# Fitting an antibody to the charged face of a four-helix bundle

An arginine flanked by aspartates and a glutamate stands out on the helical surface of our target, a bacterial four-helix bundle protein. The binder is an antibody Fv modelled against this surface.

Target sequence: MERRIELGTRNKEQRTDNGSRRKGDDIAERLLDAVEGAGQMLPGLRLEDASKHVAKQLWRATTGGGANYEEARGAESRADFVHKIRVATKELREAHYWLRVVQRSTWLEPGATDRLVDETDQLVAILVASATTAKSSTSS

Starting design: VH: EVQLVESGGGLVQPGGSLRLSCAASGFDFSIYSMHWVRQAPGKGLEWVAYISTSTGSTYYADSVKGRFTISADTSKNTAYLQMNSLRAEDTAVYYCARNDIAAGPYVMAYWGQGTLVTVSS VL: DIQMTQSPSSLSASVGDRVTITCRASQSIRNYLAWYQQKPGKAPKLLIYSASSLQSGVPSRFSGSRSGTDFTLTISSLQPEDFATYYCQQDYSARTTFGQGTKVEIK

Predicted complex (target, then binder):
Amino acid sequence: MERRIELGTRNKEQRTDNGSRRKGDDIAERLLDAVEGAGQMLPGLRLEDASKHVAKQLWRATTGGGANYEEARGAESRADFVHKIRVATKELREAHYWLRVVQRSTWLEPGATDRLVDETDQLVAILVASATTAKSSTSS
Amino acid sequence: EVQLVESGGGLVQPGGSLRLSCAASGFDFSIYSMHWVRQAPGKGLEWVAYISTSTGSTYYADSVKGRFTISADTSKNTAYLQMNSLRAEDTAVYYCARNDIAAGPYVMAYWGQGTLVTVSS
Amino acid sequence: DIQMTQSPSSLSASVGDRVTITCRASQSIRNYLAWYQQKPGKAPKLLIYSASSLQSGVPSRFSGSRSGTDFTLTISSLQPEDFATYYCQQDYSARTTFGQGTKVEIK
Repeated sequence: MERRIELGTRNKEQRTDNGSRRKGDDIAERLLDAVEGAGQMLPGLRLEDASKHVAKQLWRATTGGGANYEEARGAESRADFVHKIRVATKELREAHYWLRVVQRSTWLEPGATDRLVDETDQLVAILVASATTAKSSTSS
Repeated sequence: EVQLVESGGGLVQPGGSLRLSCAASGFDFSIYSMHWVRQAPGKGLEWVAYISTSTGSTYYADSVKGRFTISADTSKNTAYLQMNSLRAEDTAVYYCARNDIAAGPYVMAYWGQGTLVTVSS
Repeated sequence: DIQMTQSPSSLSASVGDRVTITCRASQSIRNYLAWYQQKPGKAPKLLIYSASSLQSGVPSRFSGSRSGTDFTLTISSLQPEDFATYYCQQDYSARTTFGQGTKVEIK
């Protein structure tokens, strides 16, 4: 079953225009890639008590963002979709914060978190826009 | 349709300044990253600068750092490249590009047609 | 900066040929590698992202692969419209870099 519907209706037939079907899949893949990237940072962050705390929080927030996005893709209504997208957004904002904490630290090589900081920032912006668009749609 | 249109290229003397514009349409300007990439006559592609349209974070190639400034105005859906202290080796076609939603912040799926900058006495 | 070394710098081929272009990164870049096609007088066009993912609208004769820090673009059966210059790009670092390009010419 395909879960690439922005609004609460699942529709396997997608427009062939640039990006709408691929946006749902593309965002899900970017979130999985972000989780993988965070996971690859964890060994370098588990050497001190302070960095272990940050590693735990980063992992929870990043995986939570991805999981909640997947739940939003299977939403039962427009309101349910907006709610689940906002939960995913909250988790990704937290992940972004913890990545910036690591970025300002000496725990990893300089620049090690830059891509994931930029990625989580862009994913937050995308999800905020998705929620705004869904809330503005008055169909049904 | 996604559209990027560069403008502001031209002939300028060494040491001079020029400001390039990249007018964007057909997409939500505030959720993407924008890049400038240049290509000297007969040469390959060289990445120049990056800006996040949401945070204003920027990165520059070493060859232009300190001389060029990338910026974005979300109210005008336009990215800019301010080029100062221009040198002959800055002569190139300058492209603006937007990232792809599928591929992440640094992959350039949409490109303008370019604007020529010639730095010559 | 991460250096991207393409080979060959140019090649000659006939319509129908299998063409292979390689790109080597100076360090691990995971799968963060894109391929672009550029025809004379035109802007580059994205073909492949994430080493092997085909961009929408790109013909299936194009494919990408990775082995460690070595990346390959393959055109399974060259068409007349494929004569162009090809570039790889690492998008692992914010300071992204391109290979020097590979010109594919008619034999």

Every structure here is predicted, and every effect comes from comparing modelled interfaces, not from measurement. Binder residues carry HC or LC for heavy or light chain, and all others belong to the target. Numbering is sequential along each chain.

That arginine is R115. At the start it forms a salt bridge with LC D91 and lies against LC Y32 and HC Y106. Nearby, D118 hydrogen-bonds to HC Y59 and HC Y106, D121 to HC S52 and HC S54, and Q122 to HC N99. On another helix, D33 and E36 pair with LC R30.

Each step applies one or two swaps to the incumbent, the best design so far, and is judged against it.

## The centre of the site: R115, D118 and Q122

Step 1 combines HC P105Y/LC Y32Q, and predicted binding is greatly reduced. In the incumbent, HC P105 rests on D118, while LC Y32 hydrogen-bonds to D33 and lies against R115. The variant cannot be placed reliably, so its contacts are unknown. Losing proline's hold on the loop or the tyrosine's broad face could each be responsible.

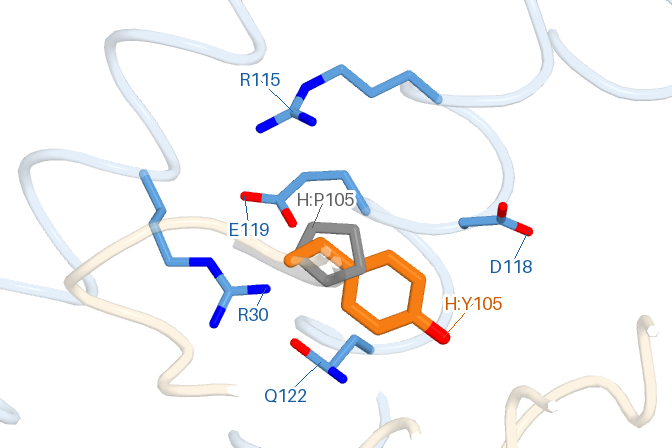
HC P105Y laid onto the earlier pose near target R115, D118 and E119, with the old side chain gray, the new one orange and target residues blue. Each close-up shows one of several predicted models, with close polar atoms joined by dashes; the description keeps to bonds found in a majority of the models.

Step 2 makes the single swap HC N99M, which sharply reduces predicted binding. The asparagine hydrogen-bonds to Q122, whereas methionine only leans on it, and the binder shifts. This suggests that the glutamine needs a polar partner and that nonpolar contact is a poor substitute.

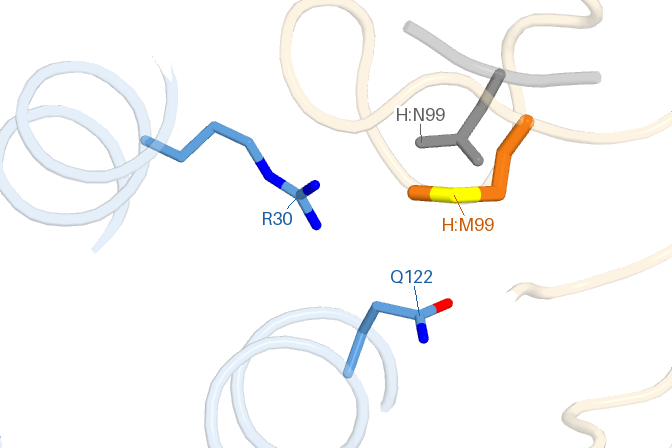
HC N99M beside target R30 and Q122.

## The HC CDR3 tip and the CDR1 loops

With HC G104N/LC R30K in step 3, predicted binding is essentially unchanged. HC N104 settles against R115, and the backbone of HC A103 gains a hydrogen bond to target R30. LC K30 keeps the contacts with Q40 but loses the salt bridges to D33 and E36. Gains and losses may cancel, and neither swap is kept.

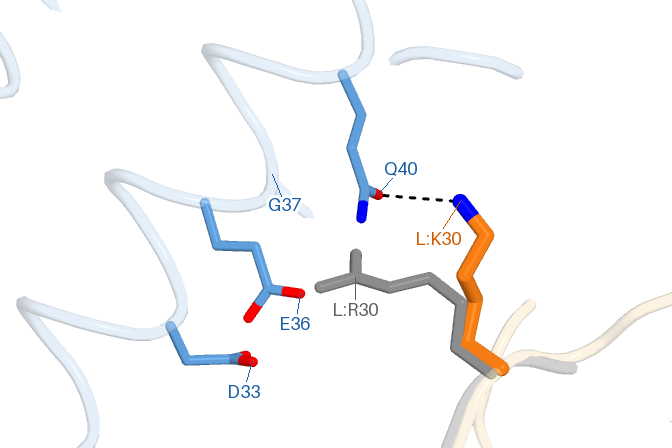
LC R30K with target D33, E36, G37 and Q40.

Step 4 tries HC M34I and leaves predicted binding about the same. Neither side chain makes a consistent contact with the target. The binder moves, but to no apparent benefit, so methionine stays.

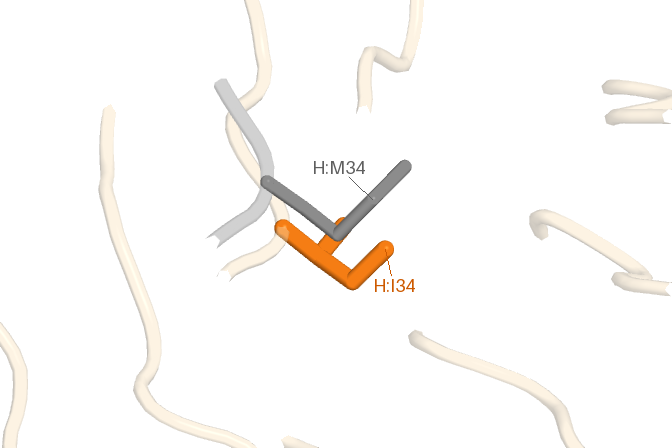
HC M34I, with no target residue close enough to draw.

In step 5, HC G104E greatly reduces predicted binding. The glycine sits just within reach of target R30, R115, E119 and Q122, and the glutamate variant has no dependable placement. Two nearby arginines might seem to invite an acid, but E119 could repel it, and a charge is costly to strip of water in a confined space.

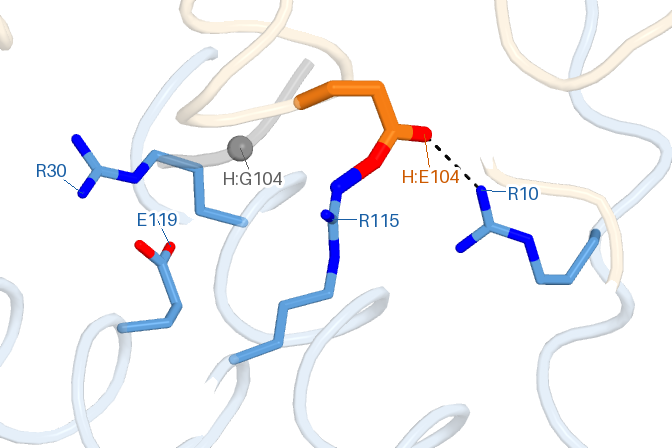
HC G104E among target R10, R30, R115 and E119.

Step 6 pairs HC G104L/LC Y32D, and predicted binding falls steeply. Both new side chains touch R115, with LC D32 forming a salt bridge. However, the tyrosine's contacts with D33 disappear, the binder shifts, and HC I101 comes away from I126. Leucine may be too bulky, or aspartate unwelcome near D33; the pair cannot tell us which.

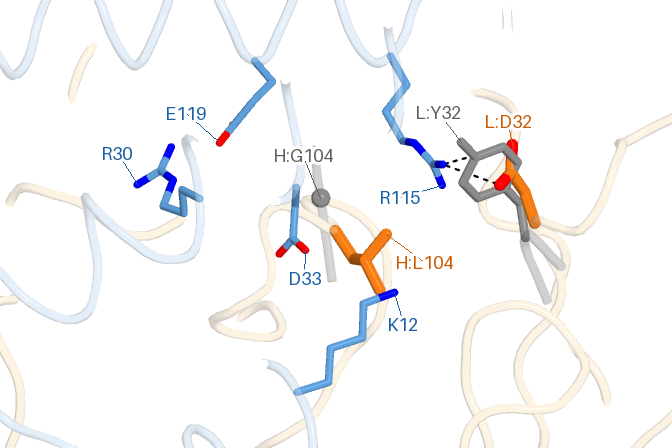
HC G104L/LC Y32D near target R30, D33, R115 and E119.

Step 7 brings HC I31A/LC S56N, with predicted binding roughly unchanged. HC I31 covers A125 and I126, whereas alanine only grazes A125. LC N56 comes faintly into contact with R15. As the binder resettles, hydrogen bonds appear from HC S33 to Q122, HC Y50 to D118, and HC Y106 to the D114 backbone, perhaps offsetting the lost packing. The incumbent stays.

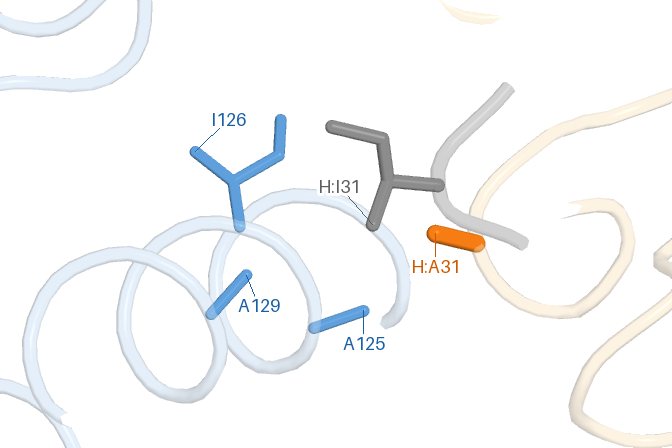
HC I31A facing target A125, I126 and A129.

## Around the aspartates D118 and D121

Step 8 introduces HC S52K/HC P105W, and predicted binding is much reduced. The serine donates a hydrogen bond to D121 and the proline rests on D118, but no trustworthy arrangement emerges for their replacements. Both swaps put large side chains where compact ones meet the helix, so crowding is plausible at either.

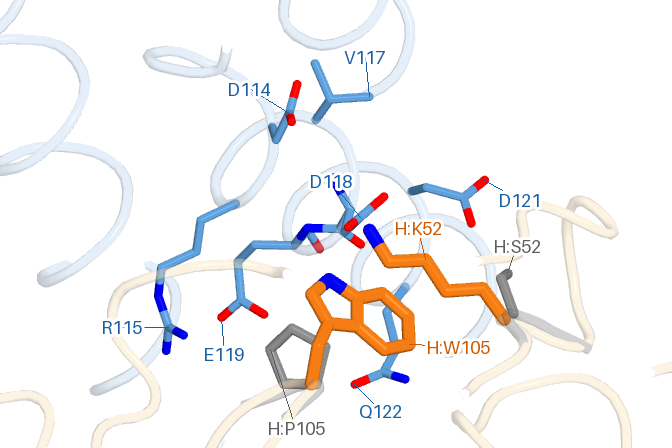
HC S52K/HC P105W laid onto the earlier pose near target R115, D118 and D121.

In step 9, HC S54K/LC Y32D markedly reduces predicted binding. HC K54 trades a hydrogen bond for a salt bridge with D121. LC D32 pairs with R115 but gives up D33, and the binder shifts. New salt bridges evidently do not guarantee a better interface. Both variants carrying LC Y32D fare badly, which casts suspicion on that swap without isolating it.

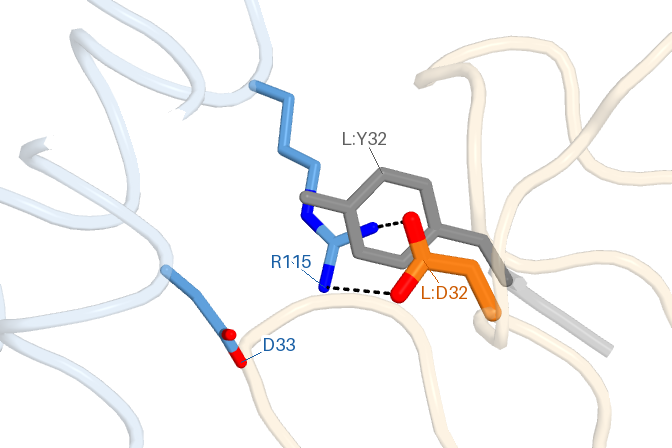
LC Y32D with target D33 and R115.

After HC D28T/HC Y59F in step 10, predicted binding stays level. HC T28 loses a marginal contact with A129. Lacking a hydroxyl, HC F59 gives up the hydrogen bond to D118 and lies against D114, whose backbone gains a bond from HC Y106. The hydroxyl thus looks dispensable in this setting, though neither swap is carried forward.

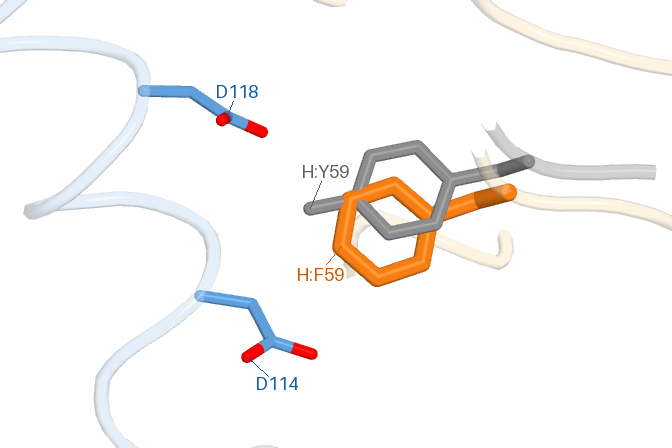
HC Y59F beside target D114 and D118.

Step 11 tests HC Y32R/HC G104A and finds predicted binding little changed. HC R32 reaches D121 for a salt bridge and touches A125, while HC A104 only brushes target R30 and R115. In the shifted complex, HC S33 bonds to Q122, the HC A103 backbone bonds to target R30, and HC P105 meets R115, but HC Y59 loses its packing against D118. The added contacts bring no net gain, and the starting design remains the incumbent.

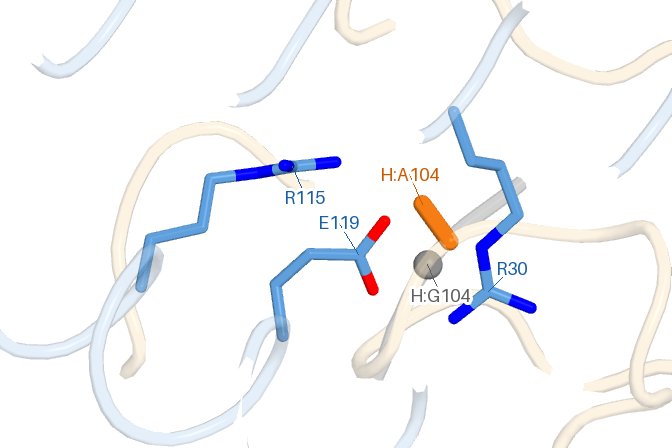
HC G104A near target R30, R115 and E119.

Step 12 applies HC S52E/HC T55V, and predicted binding is strongly reduced. Both original residues contact D121, and the variant's position is too uncertain to read. A likely cause is that glutamate replaces a hydrogen-bond donor with a negative charge facing the aspartate, although valine's lack of a hydroxyl may also count.

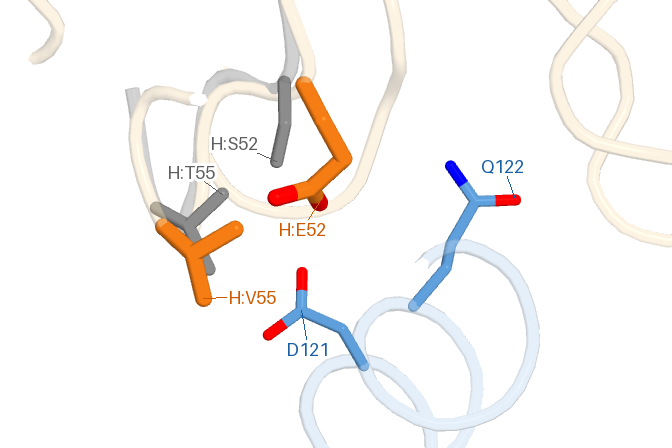
HC S52E/HC T55V laid onto the earlier pose beside target D121 and Q122.

Step 13 makes HC T55S alone, and predicted binding is improved. Threonine presses against D121, whereas serine only skims it, and the binder shifts. The contacts do not explain the gain, though removing a methyl group while keeping the hydroxyl may let the loop sit more comfortably. This variant becomes the incumbent.

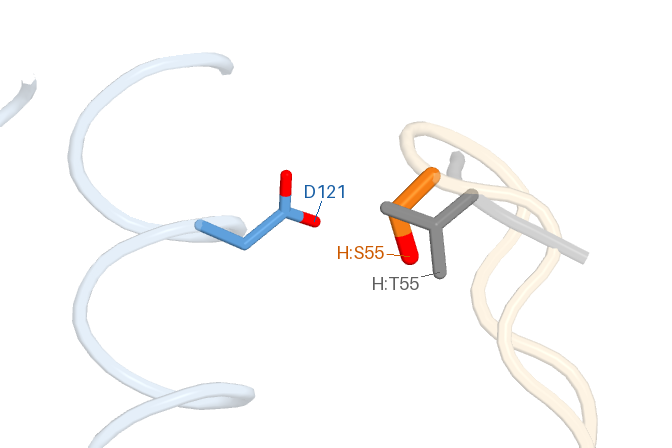
HC T55S next to target D121.

## The loops around R115

Step 14 adds HC A103G/LC Y32K, which improves predicted binding. HC A103 hardly reaches R115, but glycine hydrogen-bonds to it through the backbone, perhaps because the loop can bend more freely. LC K32 turns the hydrogen bond with D33 into a salt bridge as the binder shifts. It also lies against R115, a close approach of like charges that neighbouring acids may soften. Either swap could supply the gain, and both are kept.

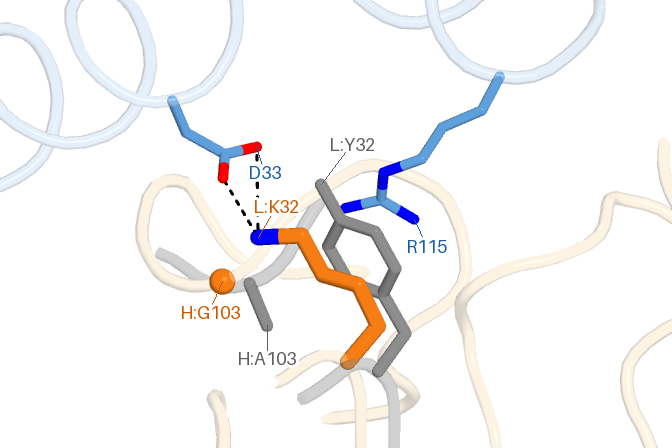
HC A103G/LC Y32K with target D33 and R115.

With HC Y106K/LC A94G in step 15, predicted binding is heavily reduced. HC Y106 lies across R115 and D118 and hydrogen-bonds to the latter, while LC A94 only grazes D114. The variant yields no reliable complex. Replacing the ring with another positive charge near R115 seems the likelier cause, but the swaps are not tested apart.

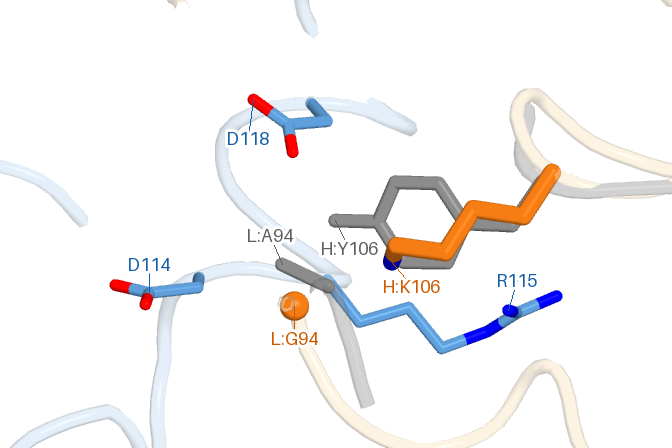
HC Y106K/LC A94G laid onto the earlier pose near target D114, R115 and D118.

## The HC CDR2 flank

Step 16 tries HC S55R/HC A102K, and predicted binding is reduced. HC R55 touches D121 and forms a salt bridge with D118, but also comes close to target R100. HC K102 rests on D26 as alanine does, without forming a salt bridge. Repulsion from R100 may outweigh the new pairing, or the lysine may carry a cost of its own. Both swaps are dropped.

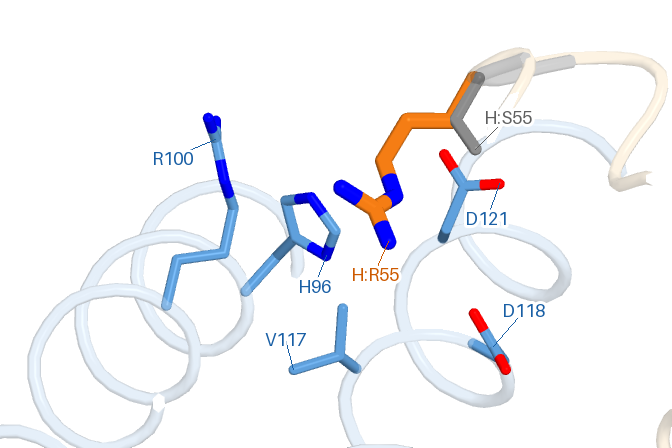
HC S55R among target H96, R100, D118 and D121.

In step 17, HC Y32I/HC Y59W improves predicted binding. HC I32 brushes Q122, much as the tyrosine does. HC W59 keeps the packing against D114 and a hydrogen bond to D118, presumably through its indole NH, though it no longer packs against D118. Elsewhere, HC S55 gains a hydrogen bond to D121 and HC P105 meets E119. The benefit may lie in this wider adjustment, and both swaps are carried forward.

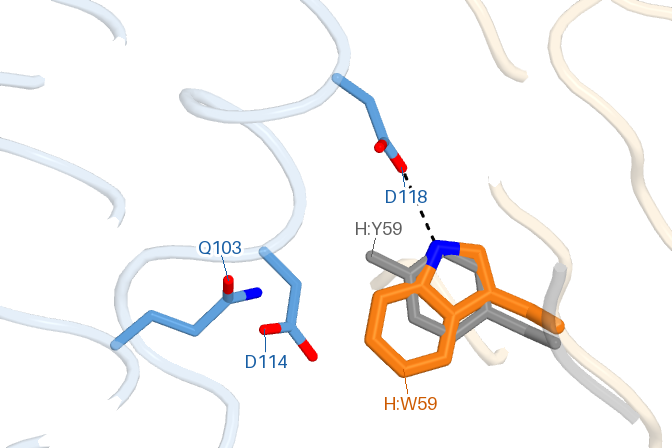
HC Y59W with target Q103, D114 and D118.

## The whole interface

The best design is the incumbent after step 17, carrying HC Y32I/T55S/Y59W/A103G and LC Y32K. Its predicted binding is greatly improved over the start, and its interface is modelled with confidence.

Final design: VH: EVQLVESGGGLVQPGGSLRLSCAASGFDFSIISMHWVRQAPGKGLEWVAYISTSSGSTWYADSVKGRFTISADTSKNTAYLQMNSLRAEDTAVYYCARNDIAGGPYVMAYWGQGTLVTVSS VL: DIQMTQSPSSLSASVGDRVTITCRASQSIRNKLAWYQQKPGKAPKLLIYSASSLQSGVPSRFSGSRSGTDFTLTISSLQPEDFATYYCQQDYSARTTFGQGTKVEIK

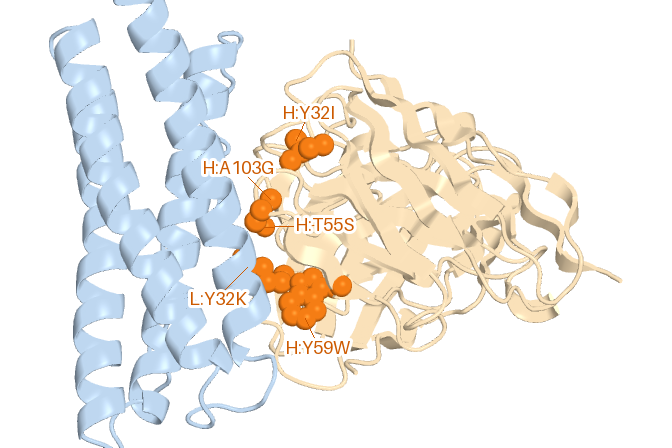
The final complex, with the target pale blue, the binder pale orange and side chains that differ from the start as orange spheres.

At D121, the predictions favor small hydroxyl donors: HC S52, HC S54 and HC S55. At Q122 they favor the amide of HC N99. Around D114, R115 and D118 they favor aromatic side chains, namely HC Y50, HC W59 and HC Y106, the latter two also donating hydrogen bonds.

R115 is held by the acid of LC D91 and the backbone of HC G103, with compact HC G104 and HC P105 alongside. The acidic patch at D33 and E36 suits the positive charges of LC R30 and LC K32. Nonpolar HC I31, HC I101 and HC A102 cover the edge formed by A125, I126, K23 and D26, although HC I31 appears replaceable.

The predictions argue against methionine at HC 99 and glutamate at HC 104. Less directly, through paired swaps, they discourage long charged residues in the serine cluster, large rings at HC 105, an acid at LC 32 and loss of the ring at HC 106. On this surface of mixed charges, a new salt bridge is best judged by what it displaces and which other charges lie nearby.